# Fitting a helical minibinder to an AraC family regulator

This site on an AraC family transcriptional regulator from Bacillota poses a mixed chemical problem. Its helices display aromatic and aliphatic side chains beside arginines and polar loops, so a binder has to cover nonpolar surface without stranding polar groups away from water.

Target sequence: MLRCFKNITGQSPFEYLKNYRLRNTAYMIKNTSDSINAICGLCGFDDHSYFSKAFKEAYGCSPRDFRK

Starting minibinder, 89 residues: SDEEEELEKIIKILKDIIKDLLQVFKHSPSKVVREDIKEHIKELKKILKSLLEENGDENERLKKILEDIKKLEKEVKKSKGKDDFDENN

The two are predicted to dock like this:
């Protein structure tokens, strides 16, 4: 099952969920006027510090800078 | 078993994604958000079809998730279809 999921998606289930949530936040940051804190919670991140770190690792800049 | 536990993890993750998409749609049902959700639905359908192929067509838990995705798709289309058909000035 896990092997099958990784073969299909290229990622483990946990990695897929994390990257999926980050992609949602990036899309909302660029395409809505909602606050970054609101977007973080809406997209499933419970911890803003973890979110900011994970976002920067994925996109190369902070969520605030990404909006600009 | 280990296989059953892994299937449960995958199912929970897919359910969490659907819940998150519905929350985003209810909060910001703009055209931009609807288009983004449609792209996510396409990806989820591909993943589910492949998982059903690998695990047998009889897996009821995966079929239920596919039905949940279809419900979300219907909700998103309902909003877009209304906008498209209303040409009143």
């Amino acid at each position: 099952m896990l092997r099958c999921f990784k073969n299909i998606t290229g990622q483990s289930p946990f990695e897929y969920l994390k990257n999926y949530r980050l992609r949602n936040t990036a899309y909302m940051i660029k395409n809505t006027s909602d606050s970054i804190n609101a977007i973080c919670g809406l997209c499933g991140f419970d911890d803003h510090s973890y979110f900011s770190k994970a976002f920067k690792e994925a996109y190369g800049c902070s969520p605030r800078d990404f909006r600009k | 078993s280990d296989e059953e536990e892994e299937l449960e993890k995958i199912i929970k993750i897919l359910k969490d994604i659907i819940k998150d998409l519905l929350q985003v749609f209810k909060h910001s049902p703009s055209k931009v958000v609807r288009e983004d959700i449609k792209e996510h639905i396409k990806e989820l359908k591909k993943i589910l079809k492949s998982l059903l192929e690998e695990n047998g067509d009889e897996n009821e838990r995966l079929k239920k998730i596919l039905e949940d995705i279809k419900k979300l798709e219907k909700e998103v289309k309902k909003s877009k279809g209304k906008d498209d058909f209303d040409e009143n000035n």

All structures and binding outcomes here were predicted by computation, and none was measured. Each variant was compared with the baseline, the best design up to that point.

## 1. E43→G/L44→A

E43→G/L44→A, in binder helix 2, came out behind the starting design in the prediction. Binder E43 had formed a salt bridge with target R23, and binder L44 had grazed target Y16. The variant could not be placed reliably, perhaps because glycine destabilizes helices.

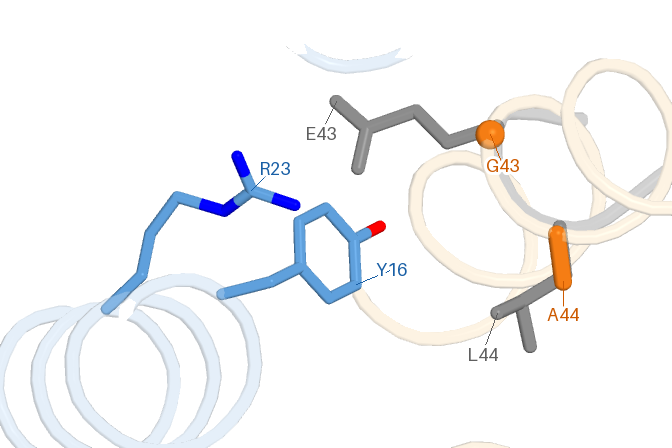
E43→G/L44→A laid onto the earlier pose, with old side chains gray, new ones orange, and target Y16 and R23 blue. Throughout, dashed lines are the polar contacts of just the one model drawn; a bond that most other predictions lack is treated as absent in the text.

## 2. E6→Y/D36→E

With E6→Y/D36→E, the prediction hardly moved, and the baseline stayed. The tyrosine, in helix 1, still touched target L2 and also reached P13. The longer acid, in helix 2, added a hydrogen bond to target Y27. These extra contacts brought no evident benefit.

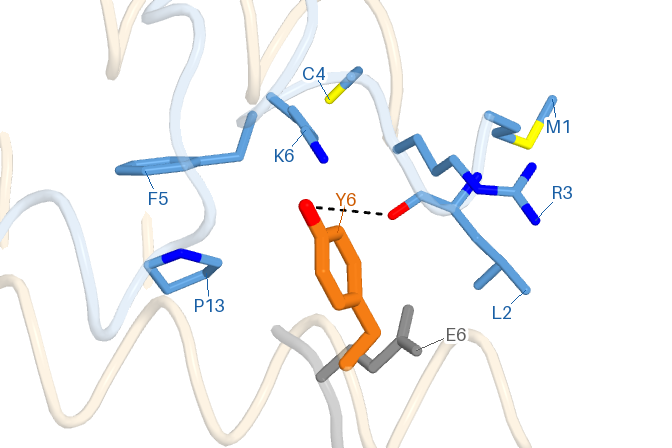
E6→Y beside target L2, F5 and P13.

## 3. K9→E/I13→V

The helix 1 pair K9→E/I13→V came out ahead in the prediction and became the baseline. The glutamate brushed target P13, where lysine had made no lasting contact, and the smaller valine kept isoleucine's contacts with target P13 and L17. Further along, binder D16 now met target L17, and binder Q23 hydrogen-bonded to the backbone of target L42. The helix may have seated better, though neither substitution can be credited alone.

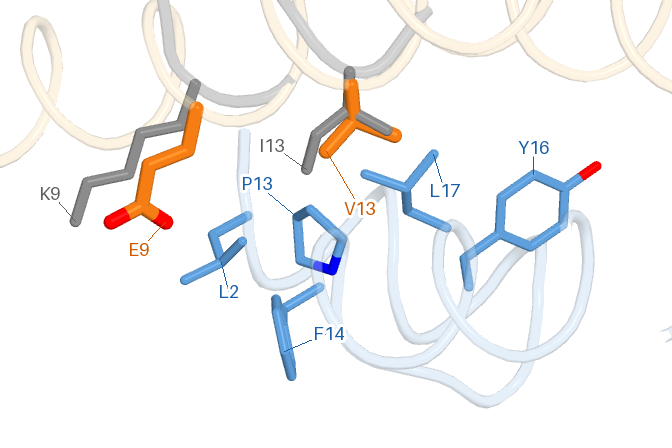
K9→E/I13→V near target P13, Y16 and L17.

## 4. D20→W/L21→M/L51→M

The prediction put D20→W/L21→M/L51→M behind the baseline. In helix 1, tryptophan traded a salt bridge with target R21 for contact with target C43, while binder M21 stayed against target Y20. In helix 2, binder M51 lost leucine's contact with target F5. The recent contacts of binder D16 and Q23 also vanished. Removing the charge pair was plausibly part of the cost.

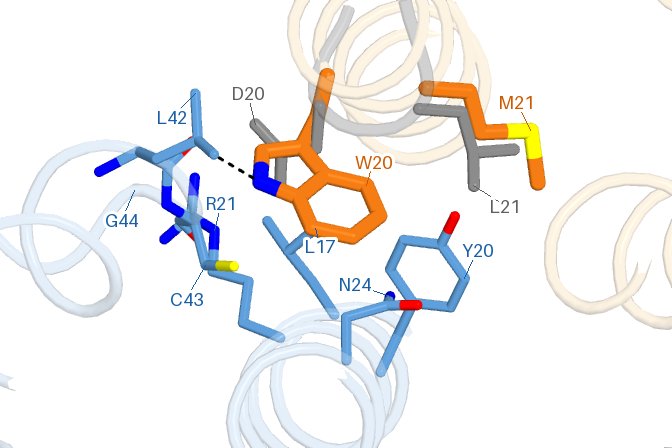
D20→W/L21→M with target Y20, R21 and C43.

## 5. I10→M/V33→T/L51→F

I10→M/V33→T/L51→F fell behind, with no dependable predicted complex. Binder I10 and L51 had both rested against target M1 and F5, whereas binder V33 had lacked a steady partner. Longer or bulkier side chains may have fitted that shared patch poorly.

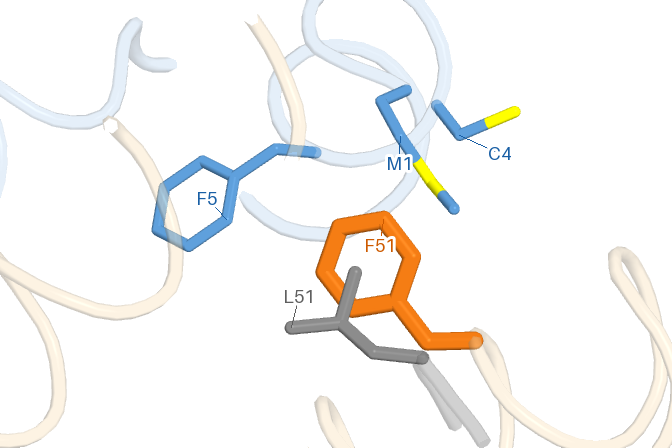
L51→F beside target M1, C4 and F5.

## 6. H27→D/I47→L/N55→Y

H27→D/I47→L/N55→Y finished about level in the prediction and was not kept. The aspartate, in helix 1, lost histidine's hydrogen bond to target D34, but binder S28 supplied one instead. In helix 2, leucine retained target F5 and Y16 while releasing I8 and T9, and tyrosine touched target C4 instead of M1. Gains and losses may have cancelled.

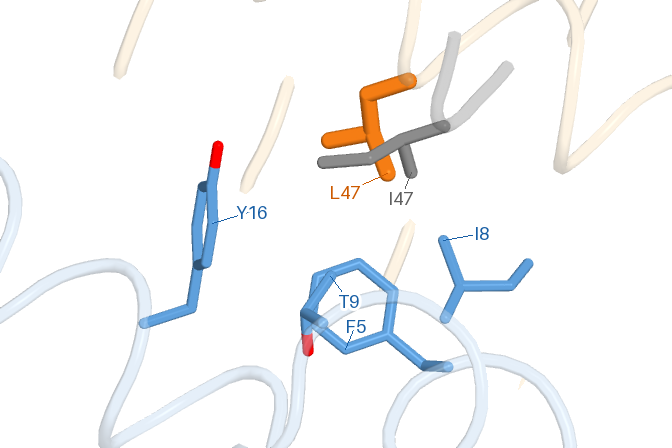
I47→L among target F5, I8, T9 and Y16.

## 7. D36→L/H40→E

In helix 2, D36→L/H40→E left the prediction essentially unchanged, so the baseline stood. Leucine kept the contact with target Y27 and added N24. Glutamate lay against target Y20 as histidine had, and replaced a hydrogen bond to target R23 with a salt bridge. The cost of taking a charge out of water may have offset that pairing.

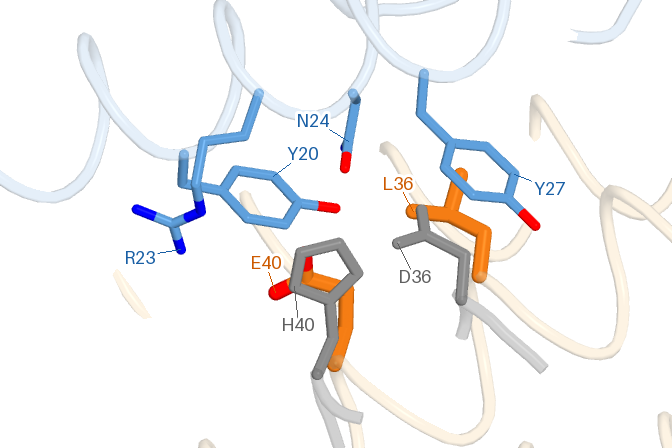
D36→L/H40→E with target Y20, R23, N24 and Y27.

## 8. I10→Q/E54→N

I10→Q/E54→N came out behind, and its predicted placement was uncertain. Binder I10 had covered target M1 and F5, and binder E54, late in helix 2, had touched target C4. A long polar glutamine may suit that nonpolar patch badly, and asparagine is a poor helix former, but their effects were not separated.

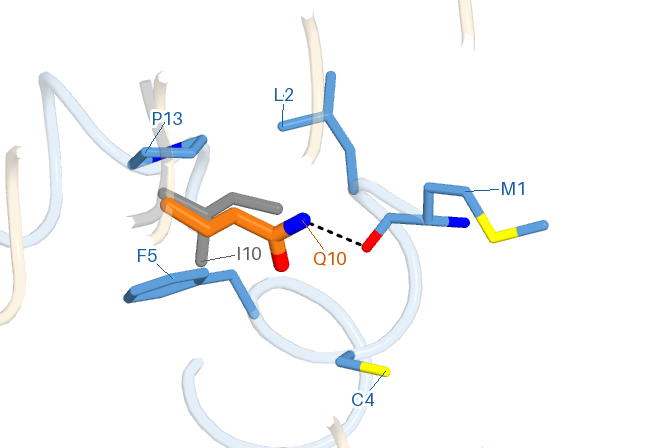
I10→Q near target M1, F5 and P13.

## 9. V24→H/S28→A

V24→H/S28→A, in helix 1 and the following loop, trailed in the prediction. Valine had nestled against target M28 and L42, whereas histidine only skimmed target N24. Alanine lost serine's faint contacts with target M28 and T32. The larger, more polar ring probably could not replace a compact hydrophobic group.

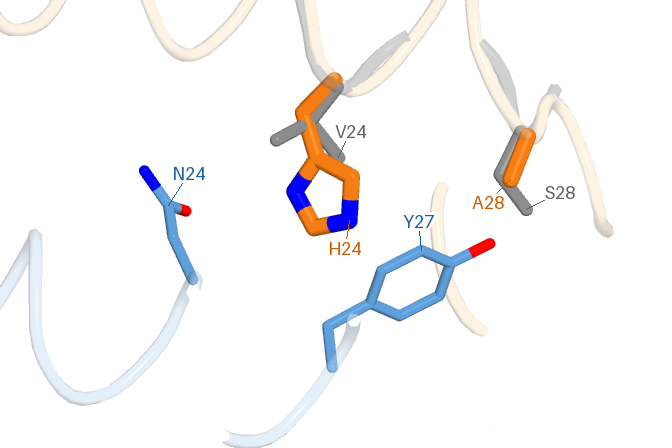
V24→H/S28→A near target N24 and Y27, with the old binder laid onto the new pose.

## 10. H40→D/L51→N

The helix 2 substitutions H40→D/L51→N landed far behind in the prediction, without a trustworthy binding geometry. Binder H40 had engaged target Y20 and R23, and binder L51 had covered target M1, C4 and F5. Since variant 7 tolerated glutamate at position 40, charge alone seems an unlikely cause. Aspartate's shorter reach, a polar amide on hydrophobic surface, or both may have been responsible.

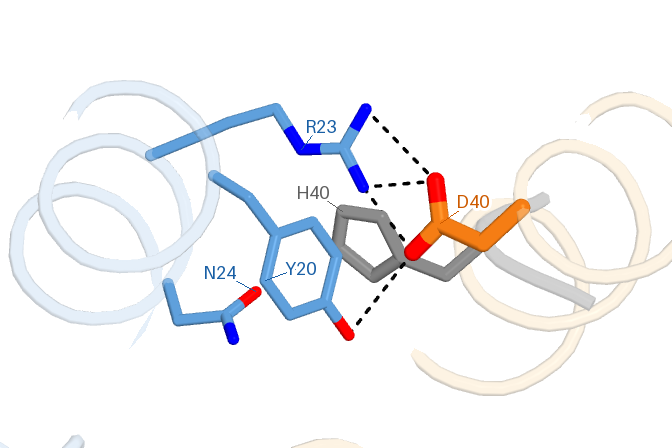
H40→D beside target Y20, R23 and N24.

## 11. I17→F/Q23→N

With I17→F/Q23→N in helix 1, the design slipped behind in the prediction. Phenylalanine met the same target residues as isoleucine: Y16, L17 and Y20. Asparagine, one carbon shorter than glutamine, lost the hydrogen bond to the backbone of target L42. Contacts also shifted elsewhere, so either lost reach or displacement by the ring could have mattered.

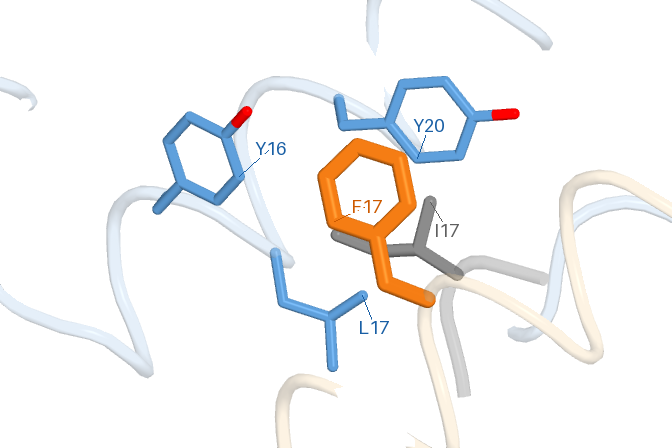
I17→F against target Y16, L17 and Y20.

## 12. D36→L/H40→E/L44→D

D36→L/H40→E/L44→D moved ahead in the prediction, and all three helix 2 substitutions were carried forward. Binder L36 touched target Y27 and M28, and binder E40 paired with target R23, which lost its bridge to binder E43. Where binder L44 had merely grazed target Y16, the aspartate lay against target Y20 and hydrogen-bonded to it.

Variant 7 had made the other two substitutions on the same baseline without gain, so L44→D made the difference in this combination. A carboxylate plausibly suits this spot because it can accept a hydrogen bond from tyrosine's hydroxyl.

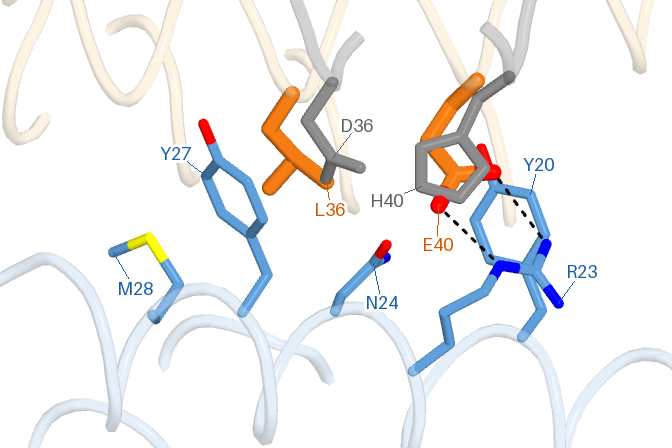
D36→L/H40→E with target Y20, R23, Y27 and M28.

## 13. D16→R/S50→A

The prediction placed D16→R/S50→A behind the new baseline. The arginine in helix 1 still touched target L17, and the alanine in helix 2 still touched target I8. However, a positive charge now sat close to target R21, making repulsion a likely explanation.

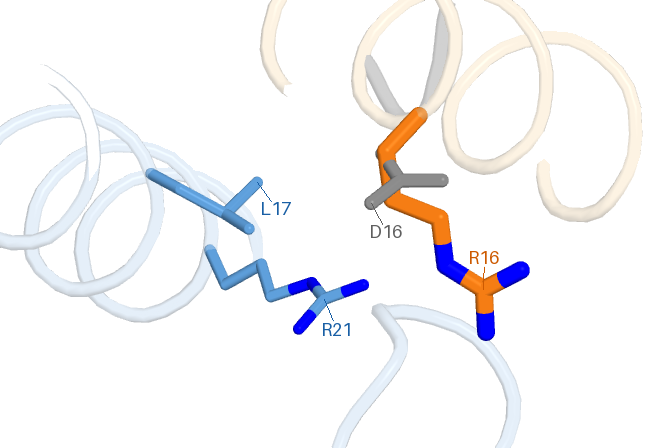
D16→R beside target L17 and R21.

## 14. L14→F/Q23→R

L14→F/Q23→R, both in helix 1, pulled ahead in the prediction and became the baseline. Phenylalanine reached target F5, where leucine had had no consistent partner. The binder's new arginine preserved glutamine's packing and backbone hydrogen bond at target L42, though not the bond to G41. Aromatic contact or arginine's long reach may have helped, but neither was tested alone.

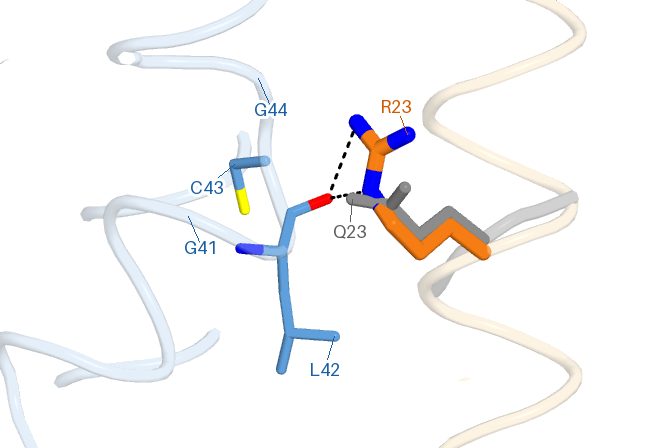
Binder Q23→R beside target G41, L42, C43 and G44.

## 15. V32→T/E54→K

In helix 2, V32→T/E54→K roughly tied with the baseline in the prediction and was set aside. Threonine kept the backbone hydrogen bond with target Y27 but lost contact with N31. Lysine touched target C4 as glutamate had, suggesting that charge mattered little there.

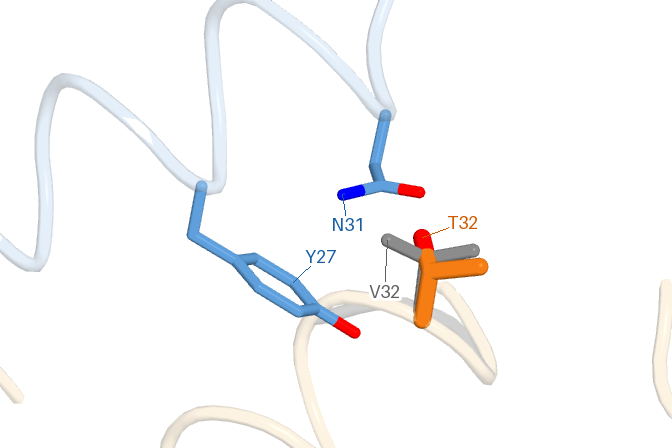
V32→T with target Y27 and N31.

## 16. E6→D/I10→S

E6→D/I10→S, early in helix 1, came out ahead in the prediction and was kept. Glutamate had touched target L2, whereas aspartate lay against target R3 and C4 and hydrogen-bonded to the backbone of C4 and F5. Serine maintained contact with target F5, while binder V13 gained target F5 and Y16 and lost L17. Unlike the methionine and glutamine tried earlier, a small residue at position 10 may have let the neighboring acid approach the target backbone.

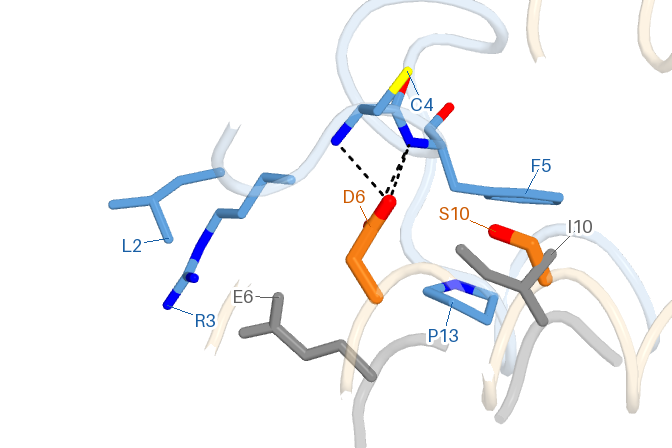
E6→D/I10→S near target L2, R3, C4 and F5.

## What this target wants from a binder

Variant 16 was the best design overall, far ahead of the start in the prediction. It combined the substitutions of variants 3, 12, 14 and 16.

Final sequence: SDEEEDLEESIKVFKDIIKDLLRVFKHSPSKVVRELIKEEIKEDKKILKSLLEENGDENERLKKILEDIKKLEKEVKKSKGKDDFDENN

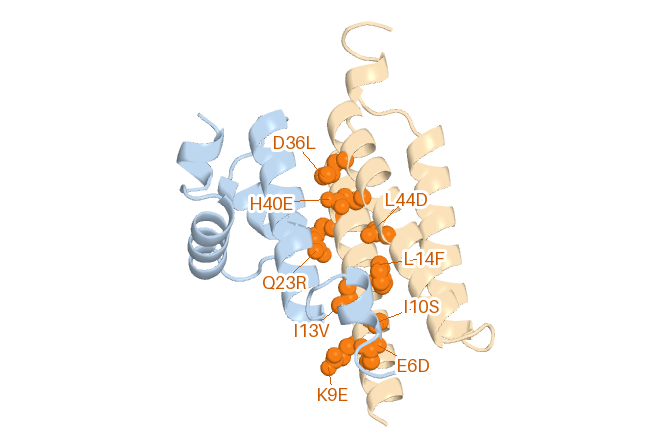
The final complex, with the target pale blue, the binder pale orange and side chains that differ from the start as orange spheres.

The predictions favored aliphatic side chains over the target's hydrophobic surface. On helix 1, binder V13 covered target F5, P13 and Y16, binder I17 met target Y20, and binder V24 met target M28 and L42. On helix 2, binder V32 and L36 lay on target Y27, binder I47 on target Y16, and binder L51 on target C4, F5 and I8.

Around that core, they favored polar groups with specific partners. Acids at binder positions 20 and 40 paired with target R21 and R23, respectively, and binder D44, the best-isolated gain, bonded to target Y20. The target backbone was engaged at one end by a short acid at binder position 6, alongside a small residue at 10, and at the other by a long hydrogen-bond donor at binder position 23.

The predictions disfavored binders with a positive charge at 16, bulky rings at 17, 20 or 24, long flexible side chains at 10, shortened polar ones at 23 or 40, glycine at 43, or replacements for L51. Each of these came with other substitutions, so the individual cautions remain inferences.